Point mutations in an antibody Fv directed at a Streptomyces peptidoglycan-binding protein

The target was a peptidoglycan-binding protein from Streptomyces, represented by this sequence: MPAPPENVYVVKPGDYLAVIARRLNVDWQDLAKVNGLRPPYTILPGQELVIPEAANGGREAPPYPGAGAFVIGRTNPAVVTLDEGLIRGGWTRHHDGNGYQKGPRFTEYTRRNVSDFQRSRPELRADPDGYPGPLTWKLLLS

The starting antibody Fv, with its heavy (H:) and light (L:) chains each numbered sequentially, was: VH: DVQLQESGPSLVKPSQTLSLTCSVTGDSITSGEWSWIRKFPGNRLEYMGYVDDSGRTLYNPSLKSRISITRDTSKNQYYLDLNSVTTEDTATYYCANLVDNYWGQGTLVTVSA VL: DIVLTQSPATLSVTPGNSVSLSCRASQSIKNRFHWYQQKSHESPRLLIKAATELVSGIPSRFSGSGSGTDFTLSINSVETEDFGMYFCQQNFSMPFTFGGGTKLEIK

Co-folded model of the target and the binder:
């Protein structure tokens, strides 16, 4: 029997889609999309999942908009994109009591949530000031 | 041309609530971040907090449960309520939008028995 | 809270001379730092934003320098209209904070 292509993962007993995606270093939503999976995202042992291209990981970060996009109180379309990455990664514990909501305004809550992400990554941990630089942007949005 | 104008009482007794209004003309308060800042005797400035275009607020922790900033978008006004004032709350109060660099003229509020 | 320490508290100068005002932050605030002027009975007037950017309409005799923790406002050839209070301000993190001010007065 031919070996499965390197771009295929065979589901094991006890696997969940999110755990598989984390182990493969891909976005679980992209993994679901390329495999035609819809809510509740059921997968079965022995099922073959096509792995999104490693260069894509399910997403490419858009170009870094520059540090000027991120000023407390200022709006910029890039902040919506930033917030989508924060929400996708679960970096949302700082908010006004009504849950974290995406929007174009960079707030103190945005800054604190970005800082949480930066503290979680060894590449960013030296200066977790909550302001996305190019590396923060790439790592959060890839 | 954007203008911010503070209004409210110039004298408040200790333990009362200080209530101020900022009337905004030339721009809508449904866009932006709208702040209160006060200047004490002796020229010390303190950032008090804001209400933004989504109605979200953030307050200086030094004012914690005493401060409330609200808005009425139909009147294009936003408000400061500061509870349980003492003589140490005597200051000139400014409404401001620091991002767009709009400031009111300031209103002196004296807290005295 | 990030403390901004301004020095000197008072600076006496003869018009035509140049001066520098200092502001130091208790931690790095990168370039999230601004200079304001406030004359008696007026609202604060923004002079320099982001540590070095001259605001439109402000005379070119004003300039800002520094980043991180140490910041300087320079006034080349002080004019009589420049006398008043000068405040630094940080918007690196909430709560925003201001320096204690430098009074620029005529000698």
């Amino acid at each position: 029997m031919p070996a499965p292509p390197e771009n295929v993962y065979v589901v094991k007993p006890g696997d969940y889609l999110a755990v598989i995606a984390r182990r493969l270093n891909v976005d679980w939503q992209d993994l679901a999309k390329v495999n035609g999976l819809r809510p509740p995202y059921t997968i079965l042992p022995g099922q073959e999942l096509v792995i999104p291209e490693a260069a894509n990981g399910g997403r490419e970060a858009p170009p870094y908009p520059g540090a000027g996009a991120f000023v407390i109180g200022r709006t910029n379309p890039a902040v919506v994109t930033l917030d989508e990455g924060l929400i996708r990664g679960g970096w949302t514990r700082h908010h006004d009591g009504n849950g974290y909501q995406k929007g174009p305004r960079f707030t103190e809550y945005t800054r604190r949530n970005v800082s949480d992400f930066q503290r979680s990554r060894p590449e960013l941990r030296a200066d977790p000031d909550g302001y996305p630089g190019p590396l923060t942007w790439k790592l959060l949005l890839s | 041309d954007v203008q911010l104008q503070e209004s409210g009482p110039s004298l408040v007794k200790p333990s009362q609530t200080l209530s101020l209004t900022c009337s905004v003309t030339g721009d809508s308060i449904t866009s932006g971040e709208w702040s209160w800042i006060r200047k004490f005797p002796g020229n010390r400035l303190e950032y008090m907090g804001y209400v933004d275009d989504s109605g979200r607020t953030l307050y200086n922790p030094s004012l914690k449960s005493r401060i409330s900033i609200t808005r009425d978008t139909s009147k294009n006004q936003y408000y400061l309520d500061l509870n349980s004032v003492t003589t140490e709350d005597t200051a000139t109060y400014y409404c401001a939008n620091l991002v767009d660099n709009y400031w009111g003229q300031g209103t002196l509020v004296t807290v005295s028995a | 809270d990030i403390v901004l320490t301004q020095s000197p508290a008072t600076l006496s100068v003869t018009p035509g001379n140049s001066v520098s005002l200092s502001c130091r932050a208790s931690q790095s605030i990168k370039n999230r730092f601004h200079w304001y002027q406030q004359k008696s009975h007026e609202s604060p007037r923004l002079l320099i934003k982001a540590a070095t950017e001259l605001v439109s309409g402000i005379p070119s005799r004003f300039s800002g320098s520094g980043s991180g923790t140490d910041f300087t406002l320079s006034i080349n050839s002080v004019e009589t209209e420049d006398f008043g209070m000068y405040f630094c301000q940080q918007n690196f993190s909430m709560p925003f904070t201001f320096g204690g001010g430098t009074k620029l007065e005529i000698k």

All structures and effects described here were predicted computationally, and none was checked by experiment.

The first mutant, H:D53->R, was predicted to destabilize the complex severely relative to the starting design, which served as the initial reference. H:D53, in CDR-H2, formed a salt bridge with R105 of the target. With arginine in its place, no reliable binding pose emerged. The charge reversal probably replaced an attraction with a repulsion between two long, positively charged side chains, and the aspartate was retained.

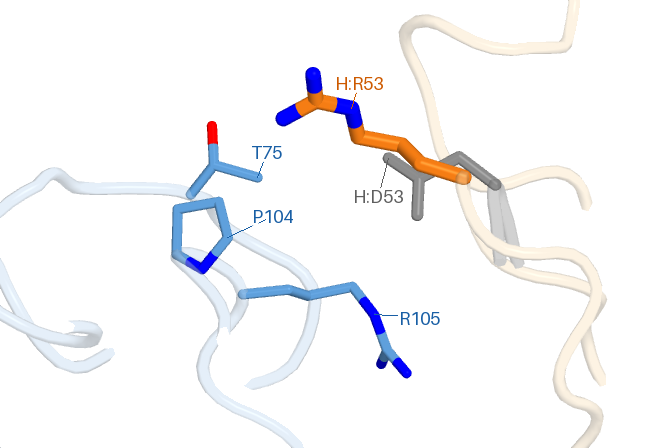
H:D53->R beside target T75, P104 and R105, with the old side chain in gray, the new one in orange and target residues in blue. Dashes in these pictures mark polar contacts in a single prediction; the text counts only contacts that most of the models share.

In CDR-L3, L:N91->Q was predicted to stabilize the complex. The asparagine had only grazed target V71, I72 and Y131, and the glutamine stayed in similarly light contact with I72 and Y131. Elsewhere, a hydrogen bond appeared between the backbone of H:V99 and target R74. Glutamine keeps the amide of asparagine on a side chain one methylene longer, so it may have subtly adjusted how the neighboring loops met the target. This mutant became the reference.

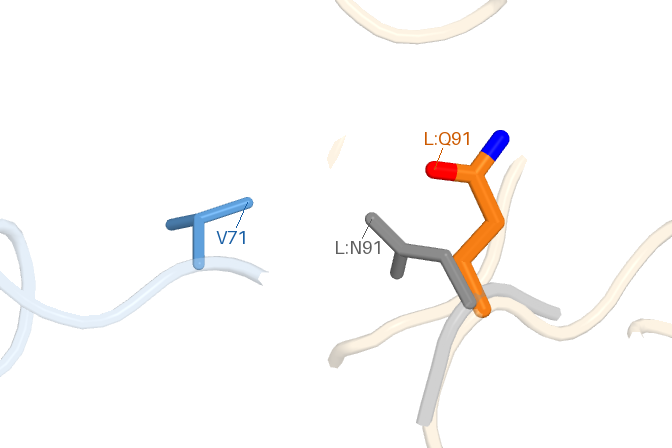
L:N91->Q, shown with target V71.

A large predicted destabilization followed from H:L58->V in CDR-H2. Leucine had rested against both E108 and Y109 in a helix of the target, whereas valine retained only Y109. A new contact between H:E33 and target R105 did not compensate. Valine is hydrophobic like leucine, but it is shorter and branches next to the backbone, a shape that may have fitted poorly against this helix. The mutation was discarded.

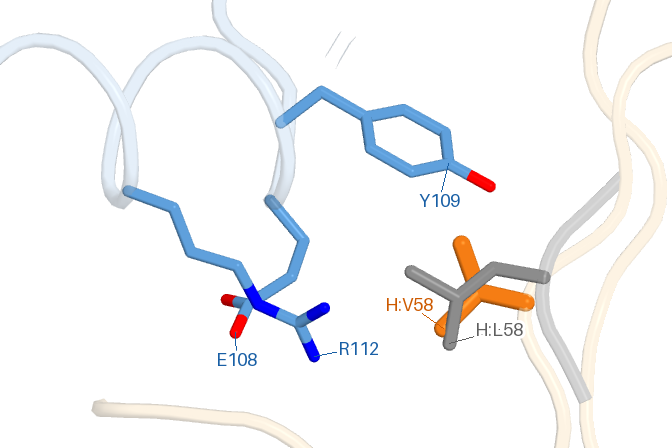
H:L58->V, with target E108, Y109 and R112.

L:R32->V was also predicted to destabilize the complex strongly. In the reference, this CDR-L1 arginine donated a hydrogen bond to the backbone of target F70 and lay against target Y131. The mutant could not be placed on the target with confidence, so its contacts were unknown. Valine has neither the reach of arginine nor a side-chain hydrogen-bond donor, and the loss of either could account for the result.

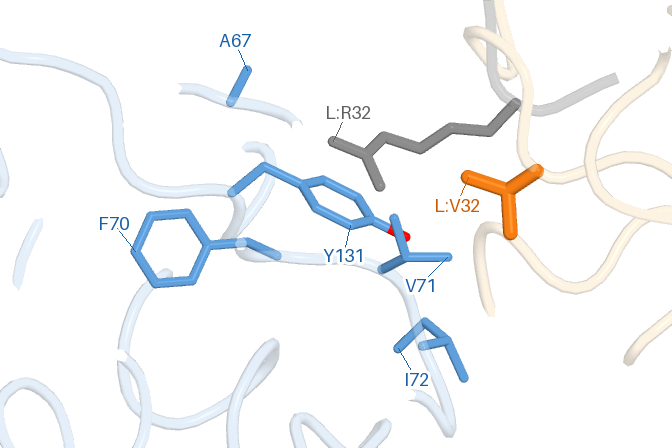
L:R32->V among target A67, F70, V71, I72 and Y131.

With H:D53->S, the predicted stability of the complex fell sharply. Serine could not reproduce the salt bridge from aspartate to target R105, and no dependable pose was obtained. Because serine is small and neutral, neither crowding nor charge repulsion was a likely cause. Removal of the carboxylate alone appeared sufficient to upset the interface.

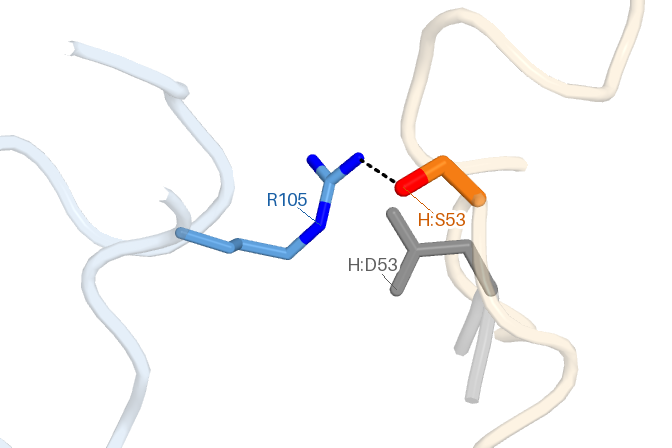
H:D53->S next to target R105.

The CDR-H1 mutation H:E33->M was predicted to stabilize the complex. Glutamate and methionine both packed against target G73, so the contacts alone did not explain the gain. One plausible reading was that a glycine offers no countercharge to a carboxylate, which is costly to withdraw from water, while a flexible, nonpolar methionine can cover the same surface without that penalty. The mutation was carried forward alongside L:N91->Q.

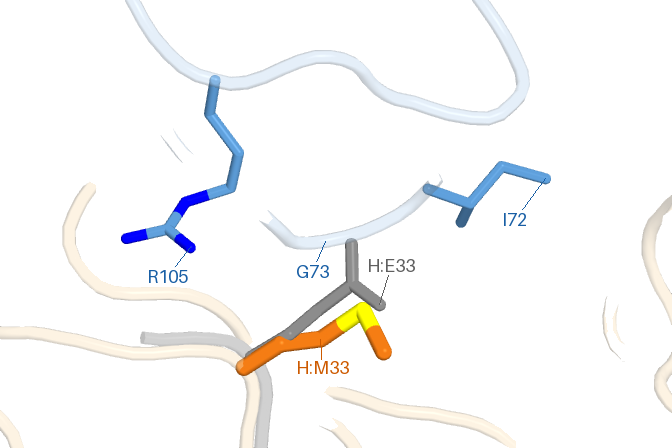
H:E33->M, with target I72, G73 and R105.

H:L58->G left the predicted stability essentially unchanged. The packing of leucine against target E108 and Y109 gave way to a glancing contact with Y109. This was instructive beside the earlier valine mutant: if the whole side chain could be removed at little cost, lost contact with E108 was unlikely to explain the valine result by itself. Branching near the backbone was a more consistent explanation, although the two mutants were made on different references. The reference kept its leucine.

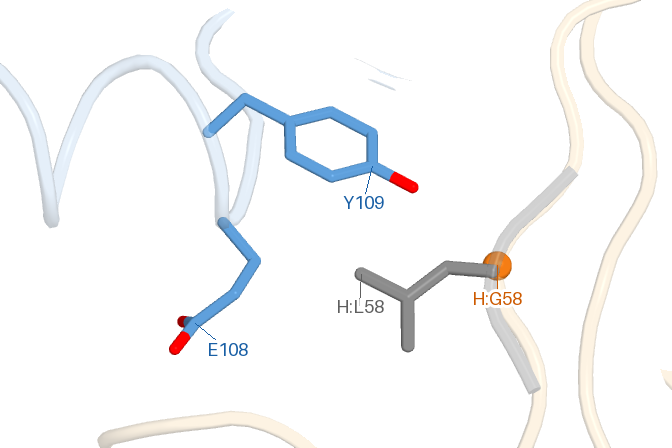
H:L58->G beside target E108 and Y109.

The mutation L:Q91->V was predicted to destabilize the complex markedly. Valine, like the glutamine it replaced, made only marginal contact with target I72 and Y131, leaving no evident cause at the interface. Taken together, the asparagine, glutamine and valine variants suggested a preference for a long polar side chain, perhaps because it supported the conformation of the antibody's own loops. Glutamine remained in place.

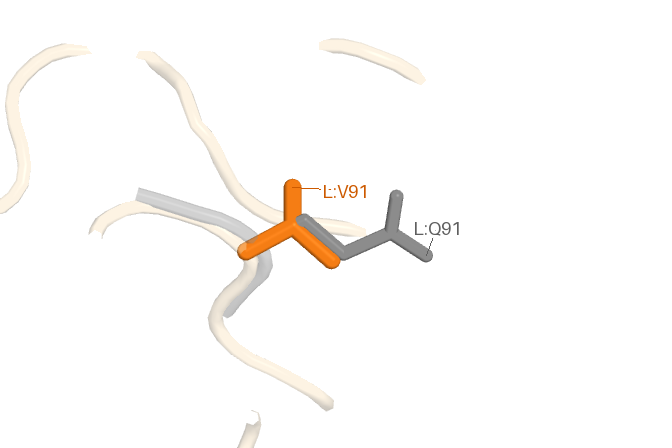
L:Q91->V, with no target residue near enough to be drawn.

For H:G32->D in CDR-H1, neither stabilization nor destabilization was predicted to any clear degree. Glycine had scarcely reached target R105, and the aspartate formed a salt bridge with it. That arginine was already paired with H:D53, so a further carboxylate may have gained only enough to offset its desolvation and the loss of glycine's backbone freedom. The mutation was not adopted.

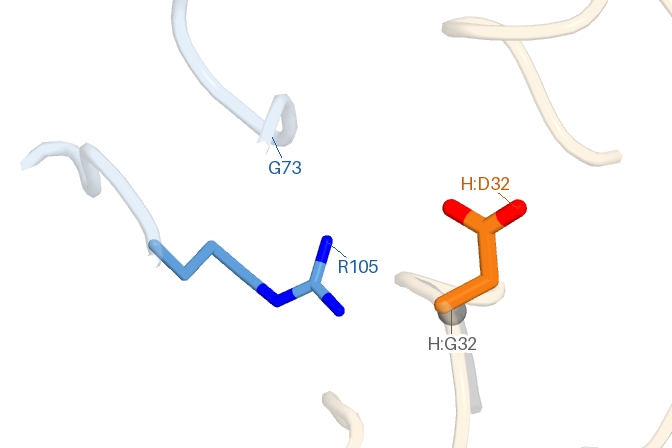
H:G32->D, shown with target G73 and R105.

H:Y50->P, in CDR-H2, was predicted to stabilize the complex. The tyrosine had brushed target T107 and Y109, while proline made no persistent contact with the target, so no new interaction accounted for the improvement. Removing a bulky ring may have let neighboring residues settle more comfortably, or the restricted backbone of proline may have favored a suitable loop conformation. The new reference carried H:Y50->P + H:E33->M + L:N91->Q.

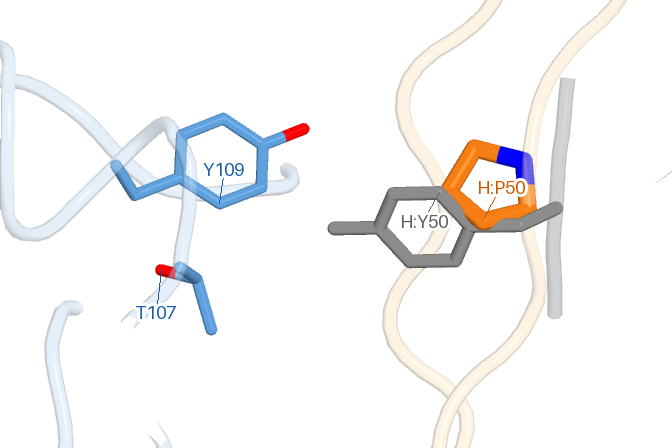
H:Y50->P near target T107 and Y109.

Further along the same loop, H:G55->S was predicted to destabilize the complex. A faint contact with target D96 was exchanged for equally faint ones with target N98 and Y109, but the consequences extended to the neighbors. H:D52 gained a hydrogen bond to Y109 and ceased to pack against target R105, H:D53 lost its salt bridge to R105, and H:R56 no longer lay close to that like charge. Glycine probably permitted a loop shape that serine disturbed, and the lost salt bridge seemed to outweigh both the new hydrogen bond and the relief from repulsion. Glycine was kept.

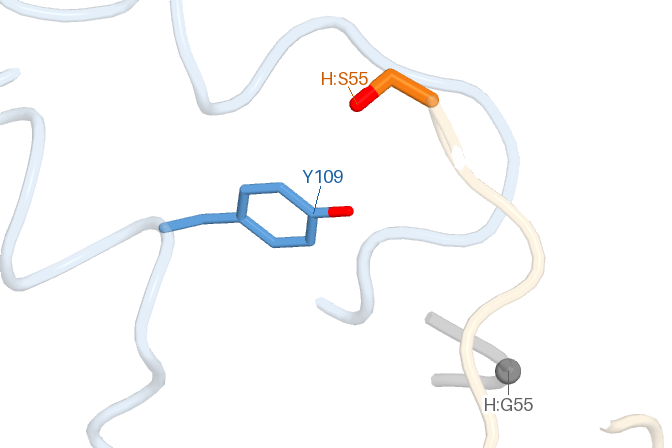
H:G55->S with target Y109, the previous binder superimposed on the new pose.

Little difference in predicted stability resulted from L:F92->N in CDR-L3. The phenylalanine ring had lain against target D129 and Y131. Asparagine gave up this packing but preserved the hydrogen bond from its backbone to Y131. Nearby, L:R32 traded its hydrogen bond to the backbone of target F70 for a salt bridge with D129, and L:S93 came to rest against target R111. These gains and losses apparently balanced, suggesting that this part of the interface could be satisfied in more than one way. The reference was unchanged.

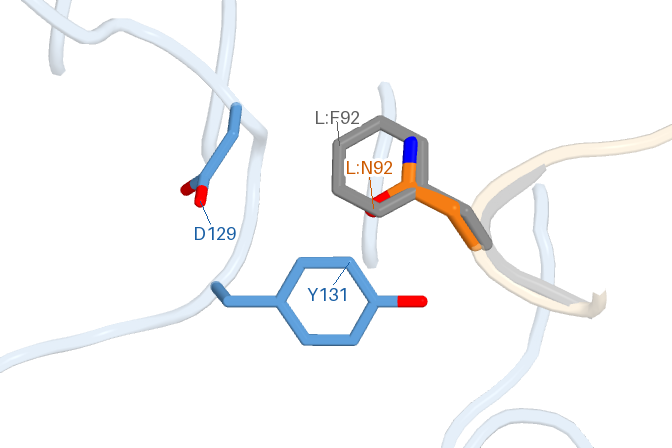
L:F92->N beside target D129 and Y131.

H:D53->K was predicted to destabilize the complex profoundly. The aspartate that paired with target R105 was again replaced by a cation, and again the bound arrangement could not be established with confidence. Lysine thus behaved as arginine had, consistent with lost attraction and added repulsion. The mutations accumulated in the meantime had not made the charge reversal tolerable.

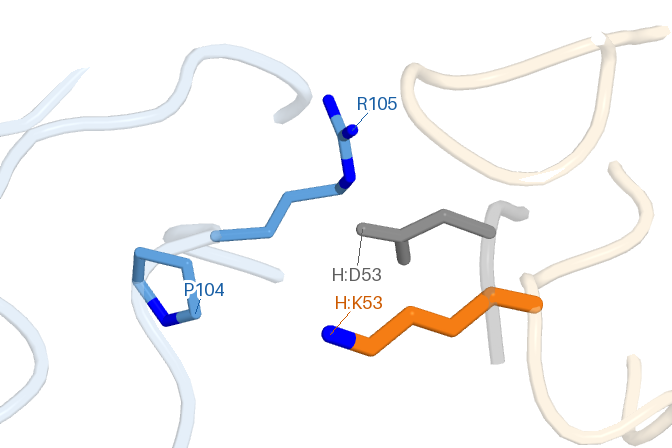
H:D53->K with target P104 and R105, the mutant superimposed on the pose of the earlier design.

The complex was predicted to be less stable with H:S31->I in CDR-H1. Both serine and isoleucine lay at the fringe of target R105, and the contacts offered no explanation for the difference. A bulky hydrophobic group may have been ill suited to a position near a charged residue, where it found little surface to pack against. The serine was retained.

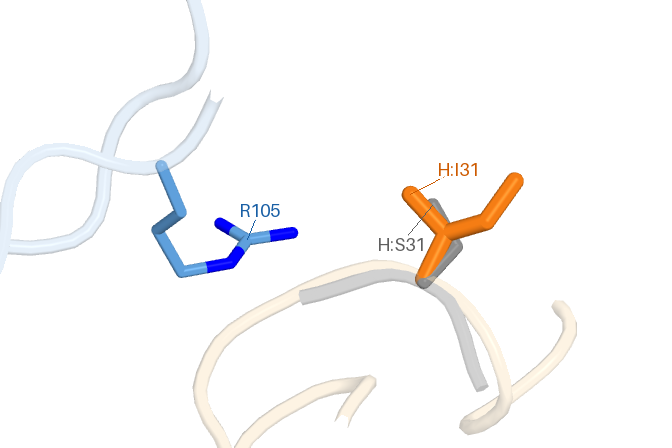
H:S31->I, shown with target R105.

Strong destabilization was predicted for H:D53->Y. Tyrosine packed against target R105 in place of the salt bridge, and the adjacent H:D52 lost its own contact with that arginine. Aromatic rings can interact favorably with a guanidinium group, but here such contact appeared to be a poor substitute for a compact, negatively charged partner. The mutant was set aside.

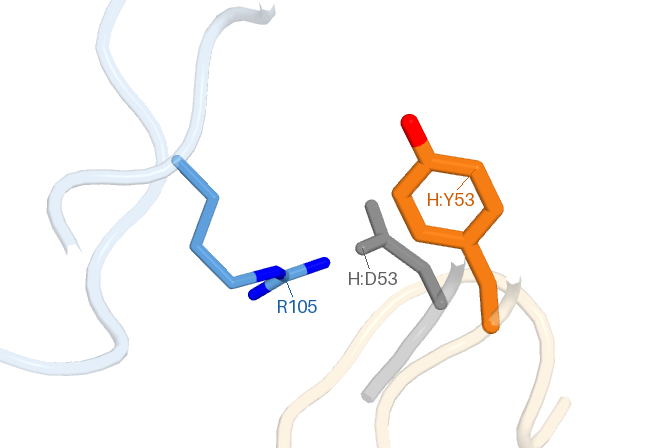
H:D53->Y beside target R105.

In CDR-H3, H:V99->Q was predicted to destabilize the complex greatly. Valine had sat against G73 and R74 in a loop of the target. Glutamine maintained that packing, extended it to I72, and made hydrogen bonds from its side chain to the I72 backbone and from its own backbone to R74. The richer set of contacts therefore gave no sign of the loss. Burying a polar amide may have cost more than the hydrogen bonds returned, or the longer side chain may have strained a site suited to valine, which stayed in the reference.

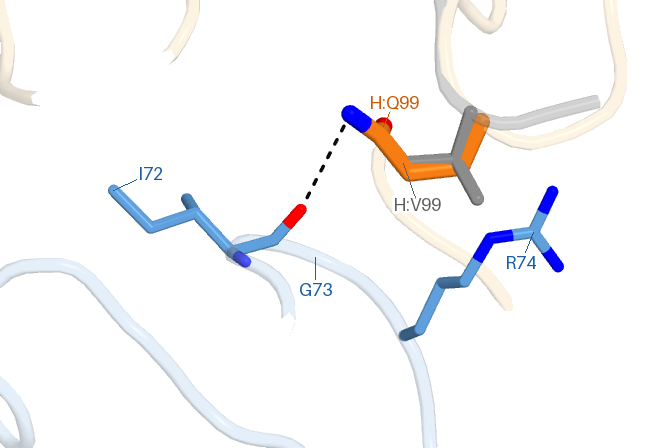
H:V99->Q, with target I72, G73 and R74.

H:D53->N was likewise predicted to destabilize the complex severely. Asparagine still formed a hydrogen bond with target R105, but the salt bridge was gone, and the separation of H:R56 from the like charge of R105 did not make up for it. Since asparagine closely matches aspartate in size and shape, this mutant gave the clearest indication that the negative charge itself mattered at this position.

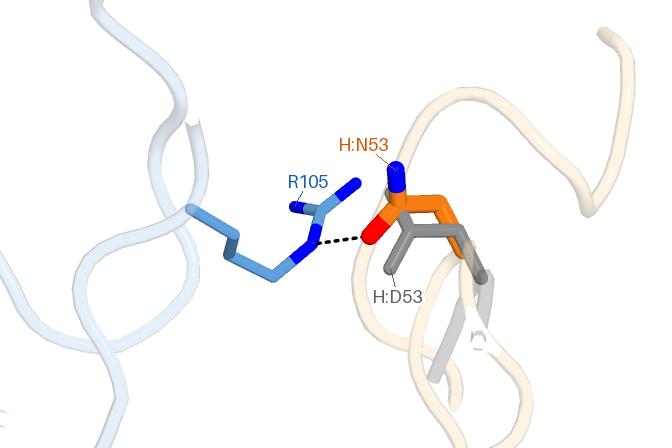
H:D53->N next to target R105.

The best design overall was H:E33->M + H:Y50->P + L:N91->Q, which was predicted to form a far more stable complex than the starting Fv and had a confidently modelled interface. Its sequence was: VH: DVQLQESGPSLVKPSQTLSLTCSVTGDSITSGMWSWIRKFPGNRLEYMGPVDDSGRTLYNPSLKSRISITRDTSKNQYYLDLNSVTTEDTATYYCANLVDNYWGQGTLVTVSA VL: DIVLTQSPATLSVTPGNSVSLSCRASQSIKNRFHWYQQKSHESPRLLIKAATELVSGIPSRFSGSGSGTDFTLSINSVETEDFGMYFCQQQFSMPFTFGGGTKLEIK

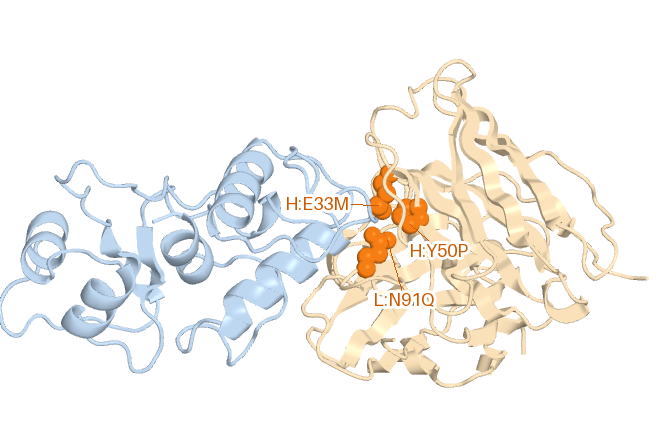
The whole final complex, with the target in pale blue, the binder in pale orange and the side chains that differ from the start as orange spheres.

Above all, the predictions favored an aspartate at H:53 to pair with target R105, together with the glycine at H:55 that appeared to keep this pair aligned. They also favored arginine at L:32, against target F70 and Y131, and a compact hydrophobic valine at H:99, against target G73 and R74. The modelled interface further included salt bridges from L:K30 to target D127 and D129, backbone hydrogen bonds from H:T57, L:F92 and L:M94 to target Y109, Y131 and E108 respectively, and packing of L:F96 on target I72. Of these further residues only L:F92 was varied, and its ring was replaceable. The gains came at positions with modest direct contact, where methionine was preferred to glutamate at H:33, proline to tyrosine at H:50, and glutamine to asparagine at L:91.

The predictions argued against neutral or positive residues at H:53, serine at H:55, glutamine at H:99, isoleucine at H:31, and valine at H:58, L:32 or L:91. Added polar contacts were not in themselves rewarded, as the salt bridge from H:32 and the hydrogen bonds from H:99 showed. The favored binder preserved the existing charge pairs and close packing while refining the residues around them.